Q: The target is a bacterial CBS domain-containing protein, with this sequence: MQVKGLTPDDFAINHPAGQLGKRLTLKVADLMHSGADNPTIAGGAVWMDIVKRISDGGLGAVNIVDDAGRLAGIITDGDLRRAIQRLDPSALASLRCDEIMTRNPTVAHPELLAYDALQLMEDRPSQISVLPVVDEDRVCVGLIRLHDIVRSGL

The starting minibinder is: MSSSARRRLLREEARLLLKLLIRFAARDFGAAAGDAEDLLDYYFDDDDDDFLDYFYDNFLRRYIPEDSDFYQAFQRFLNYFRRQLAAA

Here is the predicted structure of the unmutated complex.
């Protein structure tokens, strides 16, 4: 039975089954920030370069990569905030990415379902709000945030 | 690097850091980050160091608990940039 003013397609989109369909089809690759929007920086970069890259990227995190583009770690603005609270400004001026980054972050793969990425973020003792995205060779291809998944309607 | 170029770099570094700290404070203390960032940029354009005093008087003192480690960290950074700019 059709609801007044709705087609079968409209009904499916606005029905709970449509949201459930997103859980089965949306992938990390569909929601991740990639290419020029993937905020990356080298491990030897210093404090102000980190601040600039996080500010320019607007995503609250930056992926740290090696010369081959493979993921070395991640820095979040929470990490920057903790560094600011702990260190004197002169010590921060020479601080490098590889001194404060999280070296073995939880990662996602582009083909992972977005709903499963959400579970990775939530199924931990401490909440994780952002995941680096890597391919099968651990080349960093993107960044996905909890916010990105929530905005998709999952 | 010339004295003028170093001063411009230091001012830009302070501006970027203060914007980041405003965003942190908005999350934690309910401050209106967008308006504060715009007003910081307004004072920054005067090509003097008054934007540091603006941040202290109109943001840090108003919105950040004075007894917090966060407030003391902000003061350390403001004092650092004041000294660096004075020496430039």
């Amino acid at each position: 039975m059709q609801v007044k003013g709705l087609t079968p397609d409209d009904f499916a989109i606005n029905h709970p089954a449509g949201q459930l369909g997103k859980r089965l089809t949306l992938k990390v690759a569909d929601l991740m920030h990639s290419g020029a929007d993937n905020p990356t920086i080298a491990g030897g970069a210093v404090w102000m370069d980190i601040v600039k890259r996080i500010s320019d990227g607007g995503l609250g995190a930056v992926n740290i990569v090696d010369d081959a583009g493979r993921l070395a770690g991640i820095i979040t603005d929470g990490d920057l905030r903790r560094a600011i609270q702990r260190l004197d400004p002169s010590a921060l001026a020479s601080l490098r990415c590889d001194e404060i980054m999280t070296r073995n972050p939880t990662v996602a793969h582009p083909e992972l379902l977005a709903y499963d990425a959400l579970q990775l973020m939530e199924d931990r003792p401490s909440q994780i709000s952002v995941l680096p995205v890597v391919d099968e060779d651990r080349v960093c291809v993107g960044l996905i945030r909890l916010h990105d998944i929530v905005r998709s309607g999952l | 690097m010339s004295s003028s170029a170093r001063r411009r770099l230091l001012r830009e570094e302070a501006r970027l850091l203060l914007k980041l700290l405003i965003r942190f404070a908005a999350r934690d203390f309910g401050a209106a980050a967008g308006d504060a960032e715009d007003l910081l940029d307004y004072y920054f354009d005067d090509d003097d160091d008054d934007f540091l005093d603006y941040f202290y008087d109109n943001f840090l003192r108003r919105y950040i608990p004075e007894d917090s480690d966060f407030y003391q960290a902000f003061q350390r950074f403001l004092n650092y940039f004041r000294r660096q700019l004075a020496a430039a």

A: All structures and binding outcomes discussed here come from computation, not from measurement.

Q: The first mutant changes F to Q at position 77, in the binder's fourth helix, where the ring rests against target I84, P89 and L92. What happens?

A: It outperforms the starting design in silico by a wide margin and becomes the current lead. Q77 keeps only the P89 contact. That loss does not explain the gain, though a slimmer, neutral side chain may let the helix settle more comfortably.

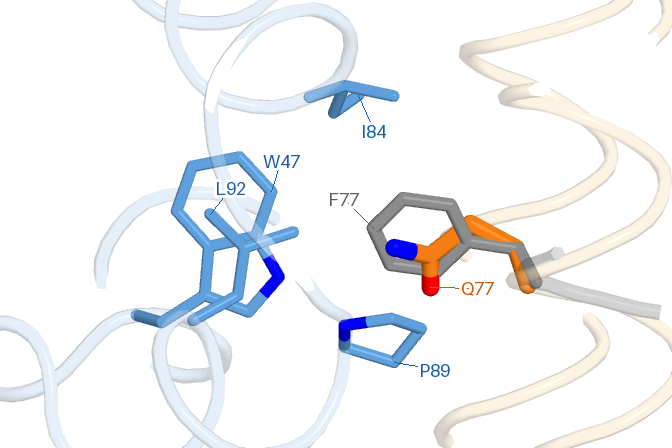
F to Q at position 77, with the old side chain gray, the new one orange, and target W47, I84, P89 and L92 blue. Each close-up shows one of several predicted models, with close polar atoms joined by dashes; the text follows the consensus of the predictions, so the two can differ.

Q: What about E to M at position 13, where the first helix meets target M48?

A: The predicted effect is strongly negative. M13 still touches M48 and reaches target A93, while binder Y80 loses target S90. These small shifts leave the size of the drop unexplained.

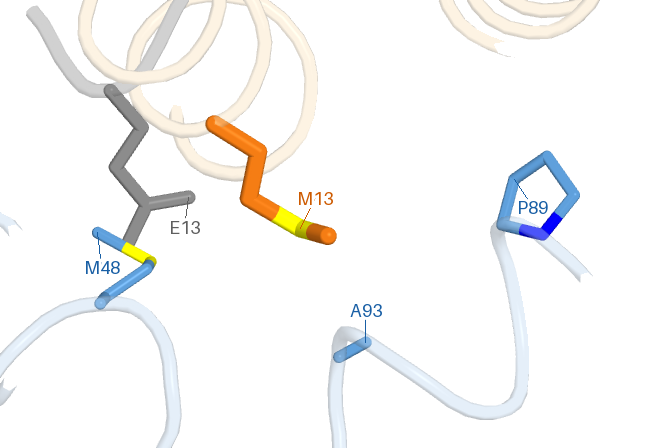
E to M at position 13, near target M48, P89 and A93.

Q: Next come L to R at position 17 and Y to V at position 80. L17 grazes target W47, V51 and I84, while Y80 lies against target P89 and S90.

A: The calculation heavily disfavors the pair and cannot place the binder reliably. A positive charge beside nonpolar residues could be responsible, as could losing the tyrosine ring.

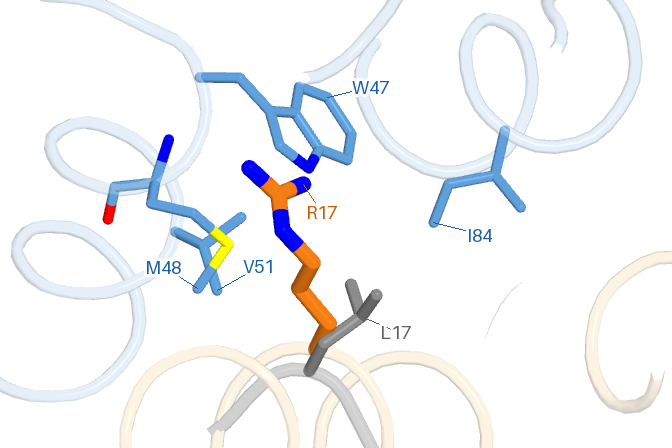
L to R at position 17, overlaid on the earlier pose beside target W47, M48, V51 and I84.

Q: And Q to R at position 77, where glutamine touches target P89?

A: This is expected to be a much weaker binder, with no dependable placement. Since phenylalanine also fares poorly, the site seems to prefer a moderately sized, uncharged residue.

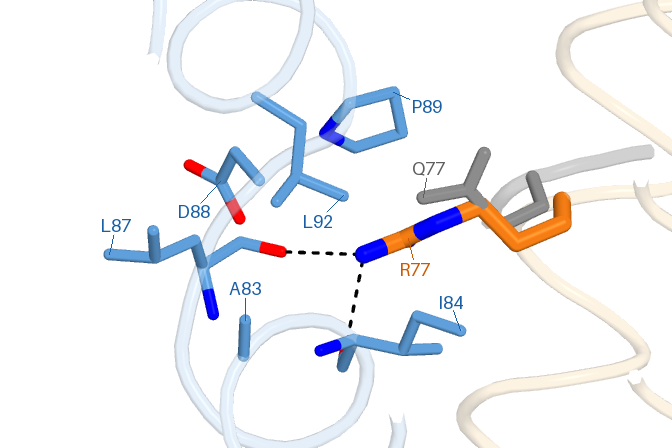
Q to R at position 77, with target I84, D88, P89 and L92 among its neighbors.

Q: How about D to G at position 47, in a binder loop, with F to I at position 55, in the third helix? Neither has a lasting target contact.

A: The calculation favors this mutant, which becomes the current lead. Both positions stay off the interface, but binder D28 now nestles against target R81, its salt-bridge partner. Any benefit is probably indirect, perhaps through a more flexible loop or altered packing within the binder.

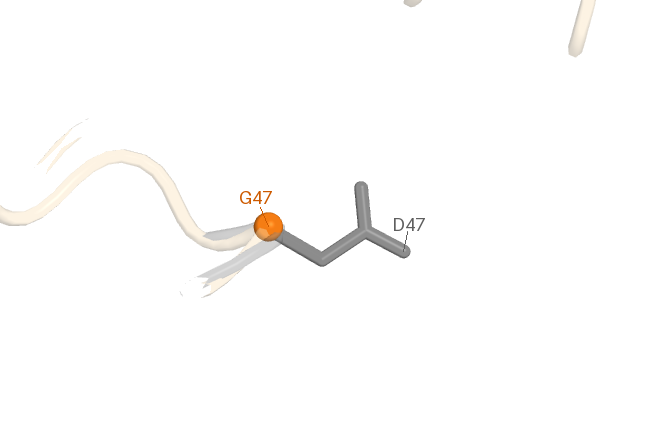
D to G at position 47, with no target residue close enough to show.

Q: The next mutant has L to I at position 21 and D to S at position 28. L21 touches target I84, and D28 pairs with target R81.

A: It underperforms badly in silico. Neither replacement holds on to the target, and binder Y80 loses S90, although binder F70 gains target Q85. Removing both a nonpolar contact and a salt bridge plausibly accounts for the drop, in unknown proportions.

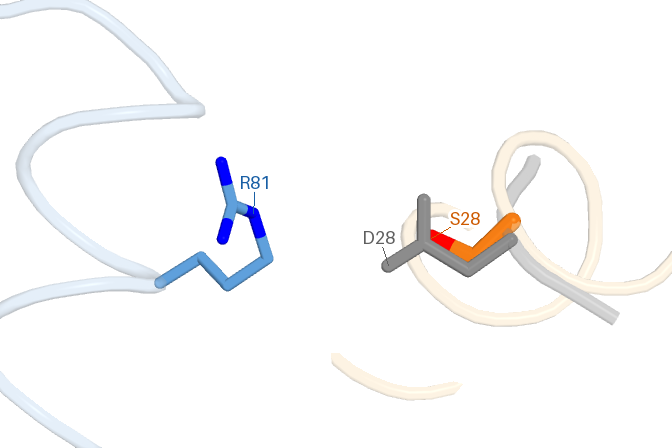
D to S at position 28, beside target R81.

Q: What does E to M at position 13, against target M48, do in the current lead?

A: The predicted effect is again large and negative. Methionine keeps M48, but farther away binder D28 sits less snugly against R81 and Y80 loses S90, suggesting a subtle change in fit.

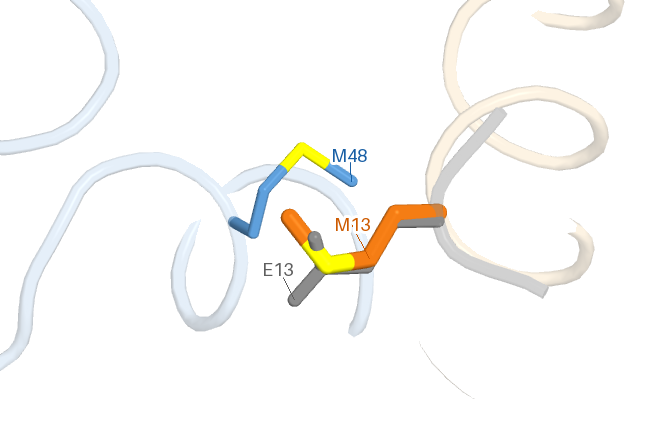
E to M at position 13, next to target M48.

Q: Suppose E to M at position 13, by target M48, comes with D to A at position 45, a second-helix site away from the target.

A: The calculation strongly disfavors that too. M13 stays on M48, A45 makes no contact, the same D28 and Y80 contacts go, and binder F70 picks up Q85. The methionine alone could account for the result.

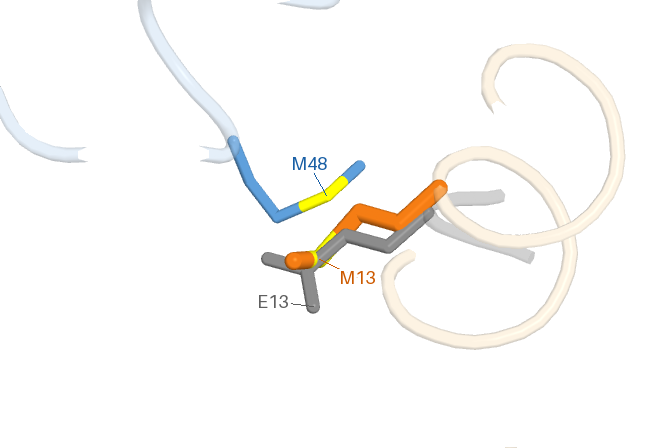
E to M at position 13, shown with target M48.

Q: What about L to K at position 20, where leucine sits against target V51 and L80?

A: A weaker binder is expected. K20 trades those partners for target S55 and a salt bridge with target D77, while binder D28 loosens against R81. The new charge pair apparently cannot repay the lost hydrophobic packing.

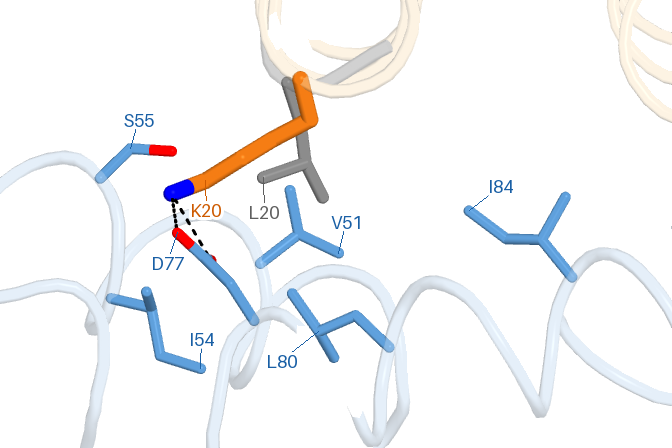
L to K at position 20, with target V51, S55, D77 and L80 nearby.

Q: And Q to E at position 84, near the binder's end and without a steady target contact?

A: The predicted effect is roughly neutral, so the current lead stays. E84 makes no contact either, which probably explains the tolerance. Binder D28 loosens against R81 here too, so that shift alone need not be costly.

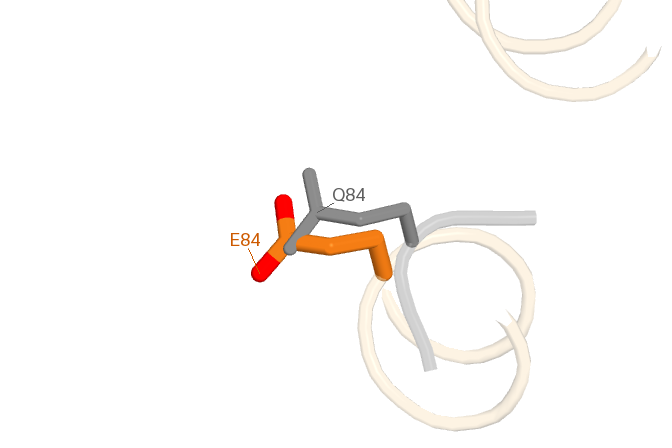
Q to E at position 84, with no target residue in range.

Q: Now E to M at position 13 is paired with A to T at position 73. E13 touches target M48, and A73 touches target I84 and Q85.

A: This mutant greatly underperforms in silico. T73 keeps alanine's partners and M13 adds target A93. Binder L9 and E12 gain M48, L17 moves from V51 to I84, R76 loses P89, and D28 loosens against R81. Since M13 is already costly alone, threonine's effect cannot be read from this.

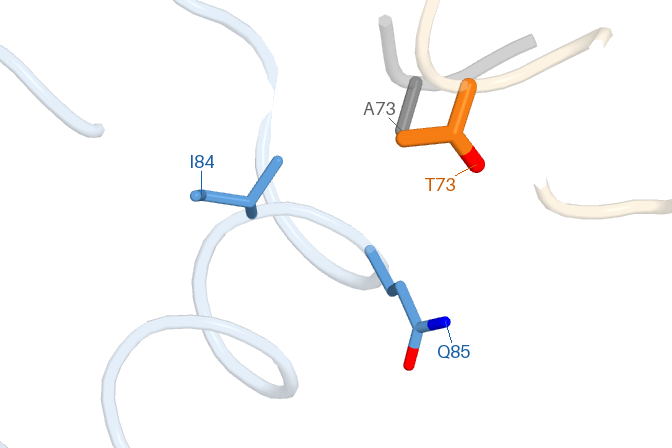
A to T at position 73, beside target I84 and Q85.

Q: What about E to P at position 13, L to I at position 20, L to V at position 21 and A to M at position 73? On the target, E13 touches M48, L20 touches V51 and L80, L21 touches I84, and A73 touches I84 and Q85.

A: The predicted effect is severely negative, and no reliable complex emerges. Proline may disrupt the first helix, and isoleucine and valine suit helices less well than leucine, but no single change can be blamed.

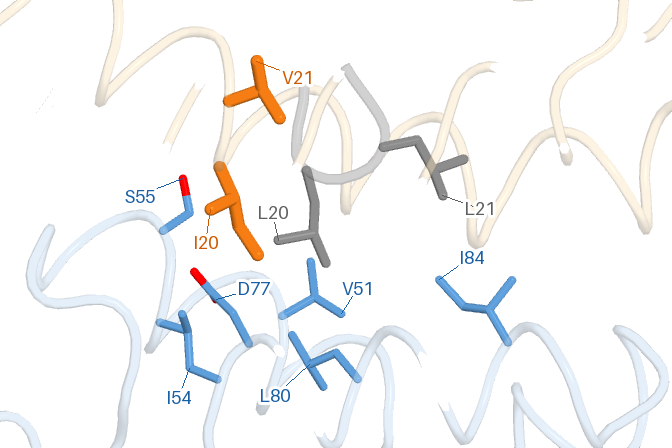
L to I at position 20 and L to V at position 21, near target V51, L80 and I84.

Q: Next are L to K at position 20 and R to K at position 76. L20 rests on target V51 and L80, while R76 touches target P89 and hydrogen-bonds to the backbone of target Q85.

A: A far weaker binder is expected. The pose shifts, with K20 again reaching S55 and D77. K76 keeps P89 but swaps the hydrogen bond for a salt bridge with target D88. Binder F24 loses target L80, and D28 loosens against R81. The new salt bridges seem to come at the expense of the overall fit.

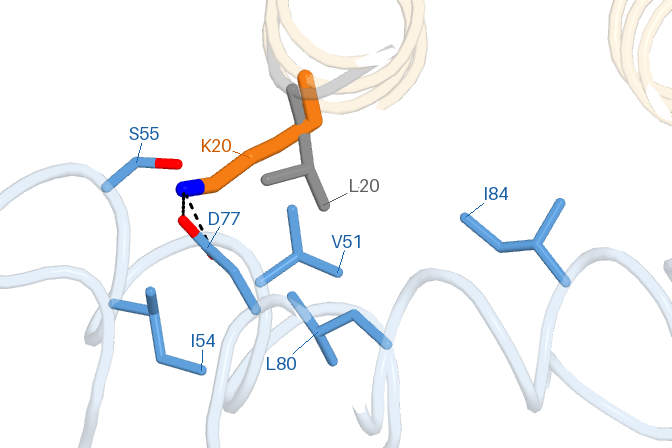
L to K at position 20, among target V51, S55, D77 and L80.

Q: Consider L to F at positions 17 and 18, R to E at position 27 and Q to F at position 77. L17 touches target V51, L18 has no steady partner, R27 pairs with target D77, and Q77 touches target P89.

A: The calculation disfavors this by a large margin. On the target, F17 meets W47 and I84, E27 pairs with R81, and F77 covers I84, P89 and L92, while F18 finds nothing. Binder L20 loses L80, Y80 loses S90, and D28 loosens against R81. Restoring F77 is a likely contributor, though the other changes may matter.

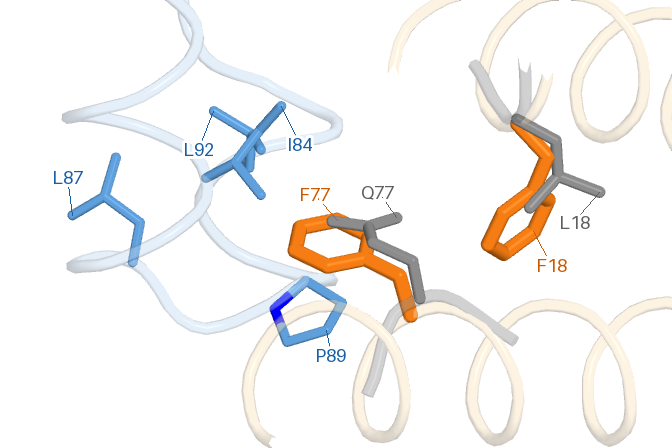
Q to F at position 77 and L to F at position 18, with target I84, L87, P89 and L92.

Q: Another mutant has L to N at position 17, Y to F at position 43, F to I at position 70 and A to T at position 73. On the target, L17 touches V51, F70 touches R81, and A73 touches I84 and Q85, while Y43 has no steady partner.

A: It outperforms the current lead in silico and takes its place. N17 hydrogen-bonds to target W47 and lies against both W47 and I84. F43 stays off the interface, I70 only brushes R81 and Q85, and T73 keeps alanine's partners. Binder L9, E12 and L16 gain M48, while D28 loosens against R81. The hydrogen bond and the closer fit around M48 may help, but the credit belongs to the changes as a group.

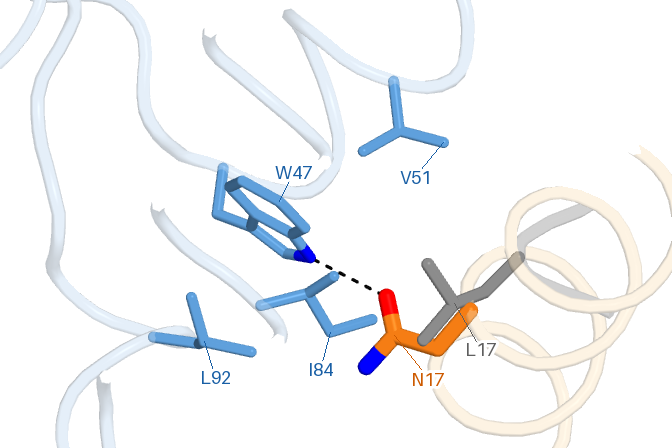
L to N at position 17, near target W47, V51, I84 and L92.

Q: What about R to A at position 8, early in the first helix and without a lasting target contact?

A: The calculation sees little difference, and the change is not kept. A8 also makes no contact, and alanine generally sits well in helices.

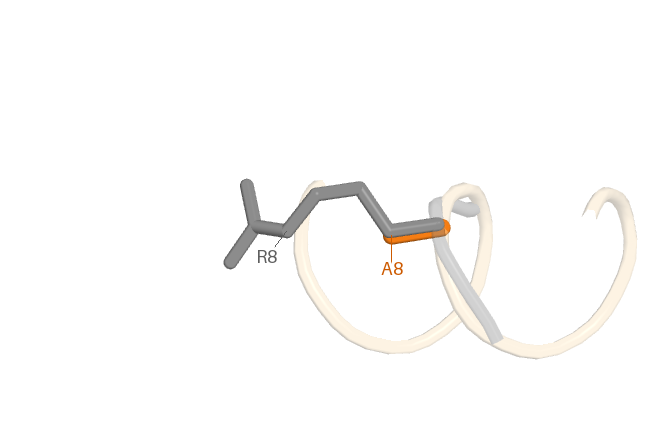
R to A at position 8, with no target residue near enough to draw.

Q: And Y to F at position 80, against target P89 and S90?

A: Predicted binding is about the same, leaving the current lead in place. F80 keeps both contacts, suggesting that the hydroxyl adds little to what the ring provides.

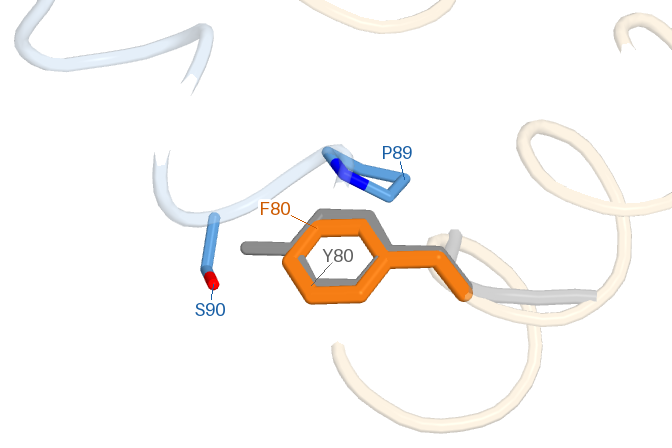
Y to F at position 80, beside target P89 and S90.

Q: What happens with E to M at position 13, against target M48, plus N to R at position 79, which has no steady partner?

A: The predicted effect is about neutral, and neither change is kept. M13 touches target M48 and A93, and R79 stays off the interface. The contacts do not explain why methionine is tolerated now; either the revised lead or R79 may offset its cost.

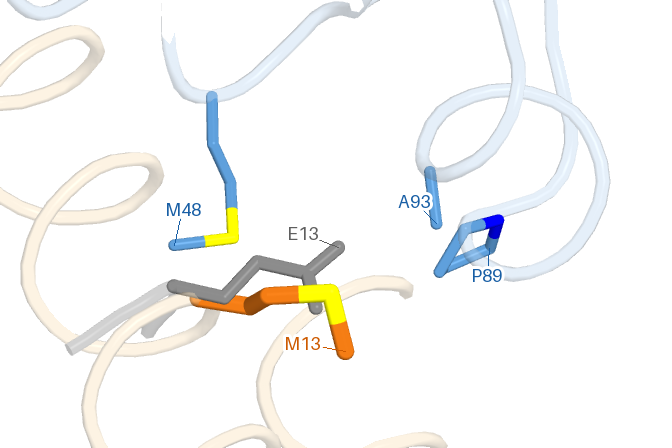
E to M at position 13, alongside target M48, P89 and A93.

Q: Which design comes out best overall?

A: The one carrying N17, F43, G47, I55, I70, T73 and Q77. It is expected to bind far more strongly than the start, and its interface is modelled with confidence. Its sequence is: MSSSARRRLLREEARLNLKLLIRFAARDFGAAAGDAEDLLDYFFDDGDDDFLDYIYDNFLRRYIPEDSDIYQTFQRQLNYFRRQLAAA

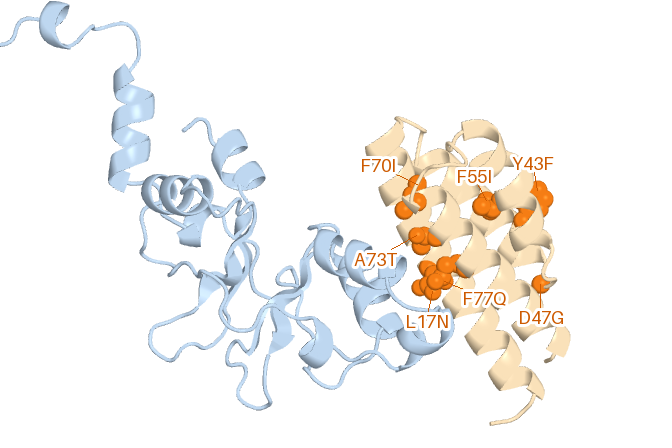
The final complex, with the target pale blue, the binder pale orange, and side chains that differ from the start as orange spheres.

Q: What does this target want from a binder?

A: The predictions favor an interface built from the first and fourth helices, with a nonpolar center. Binder L20, L21 and F24 together cover target W47, V51, L80 and I84, and binder N17 adds a hydrogen bond to W47. Binder L9, E12, E13 and L16 surround target M48. Complementary charges lie beside this center, with binder R23 and R27 on target D77 and binder D28 on target R81.

On the fourth helix, the favored design has a small residue at 73 against target I84 and Q85, arginine at 76 reaching the Q85 backbone, and an aromatic ring at 80 over target P89 and S90. Glutamine at 77 is the clearest single gain.

The predictions argue against phenylalanine or arginine at 77, lysine at 20 and, in most backgrounds, methionine at 13. Proline in the first helix and loss of the D28 salt bridge also look risky, though both appear only alongside other changes. Extra contacts or salt bridges do not by themselves improve predicted binding.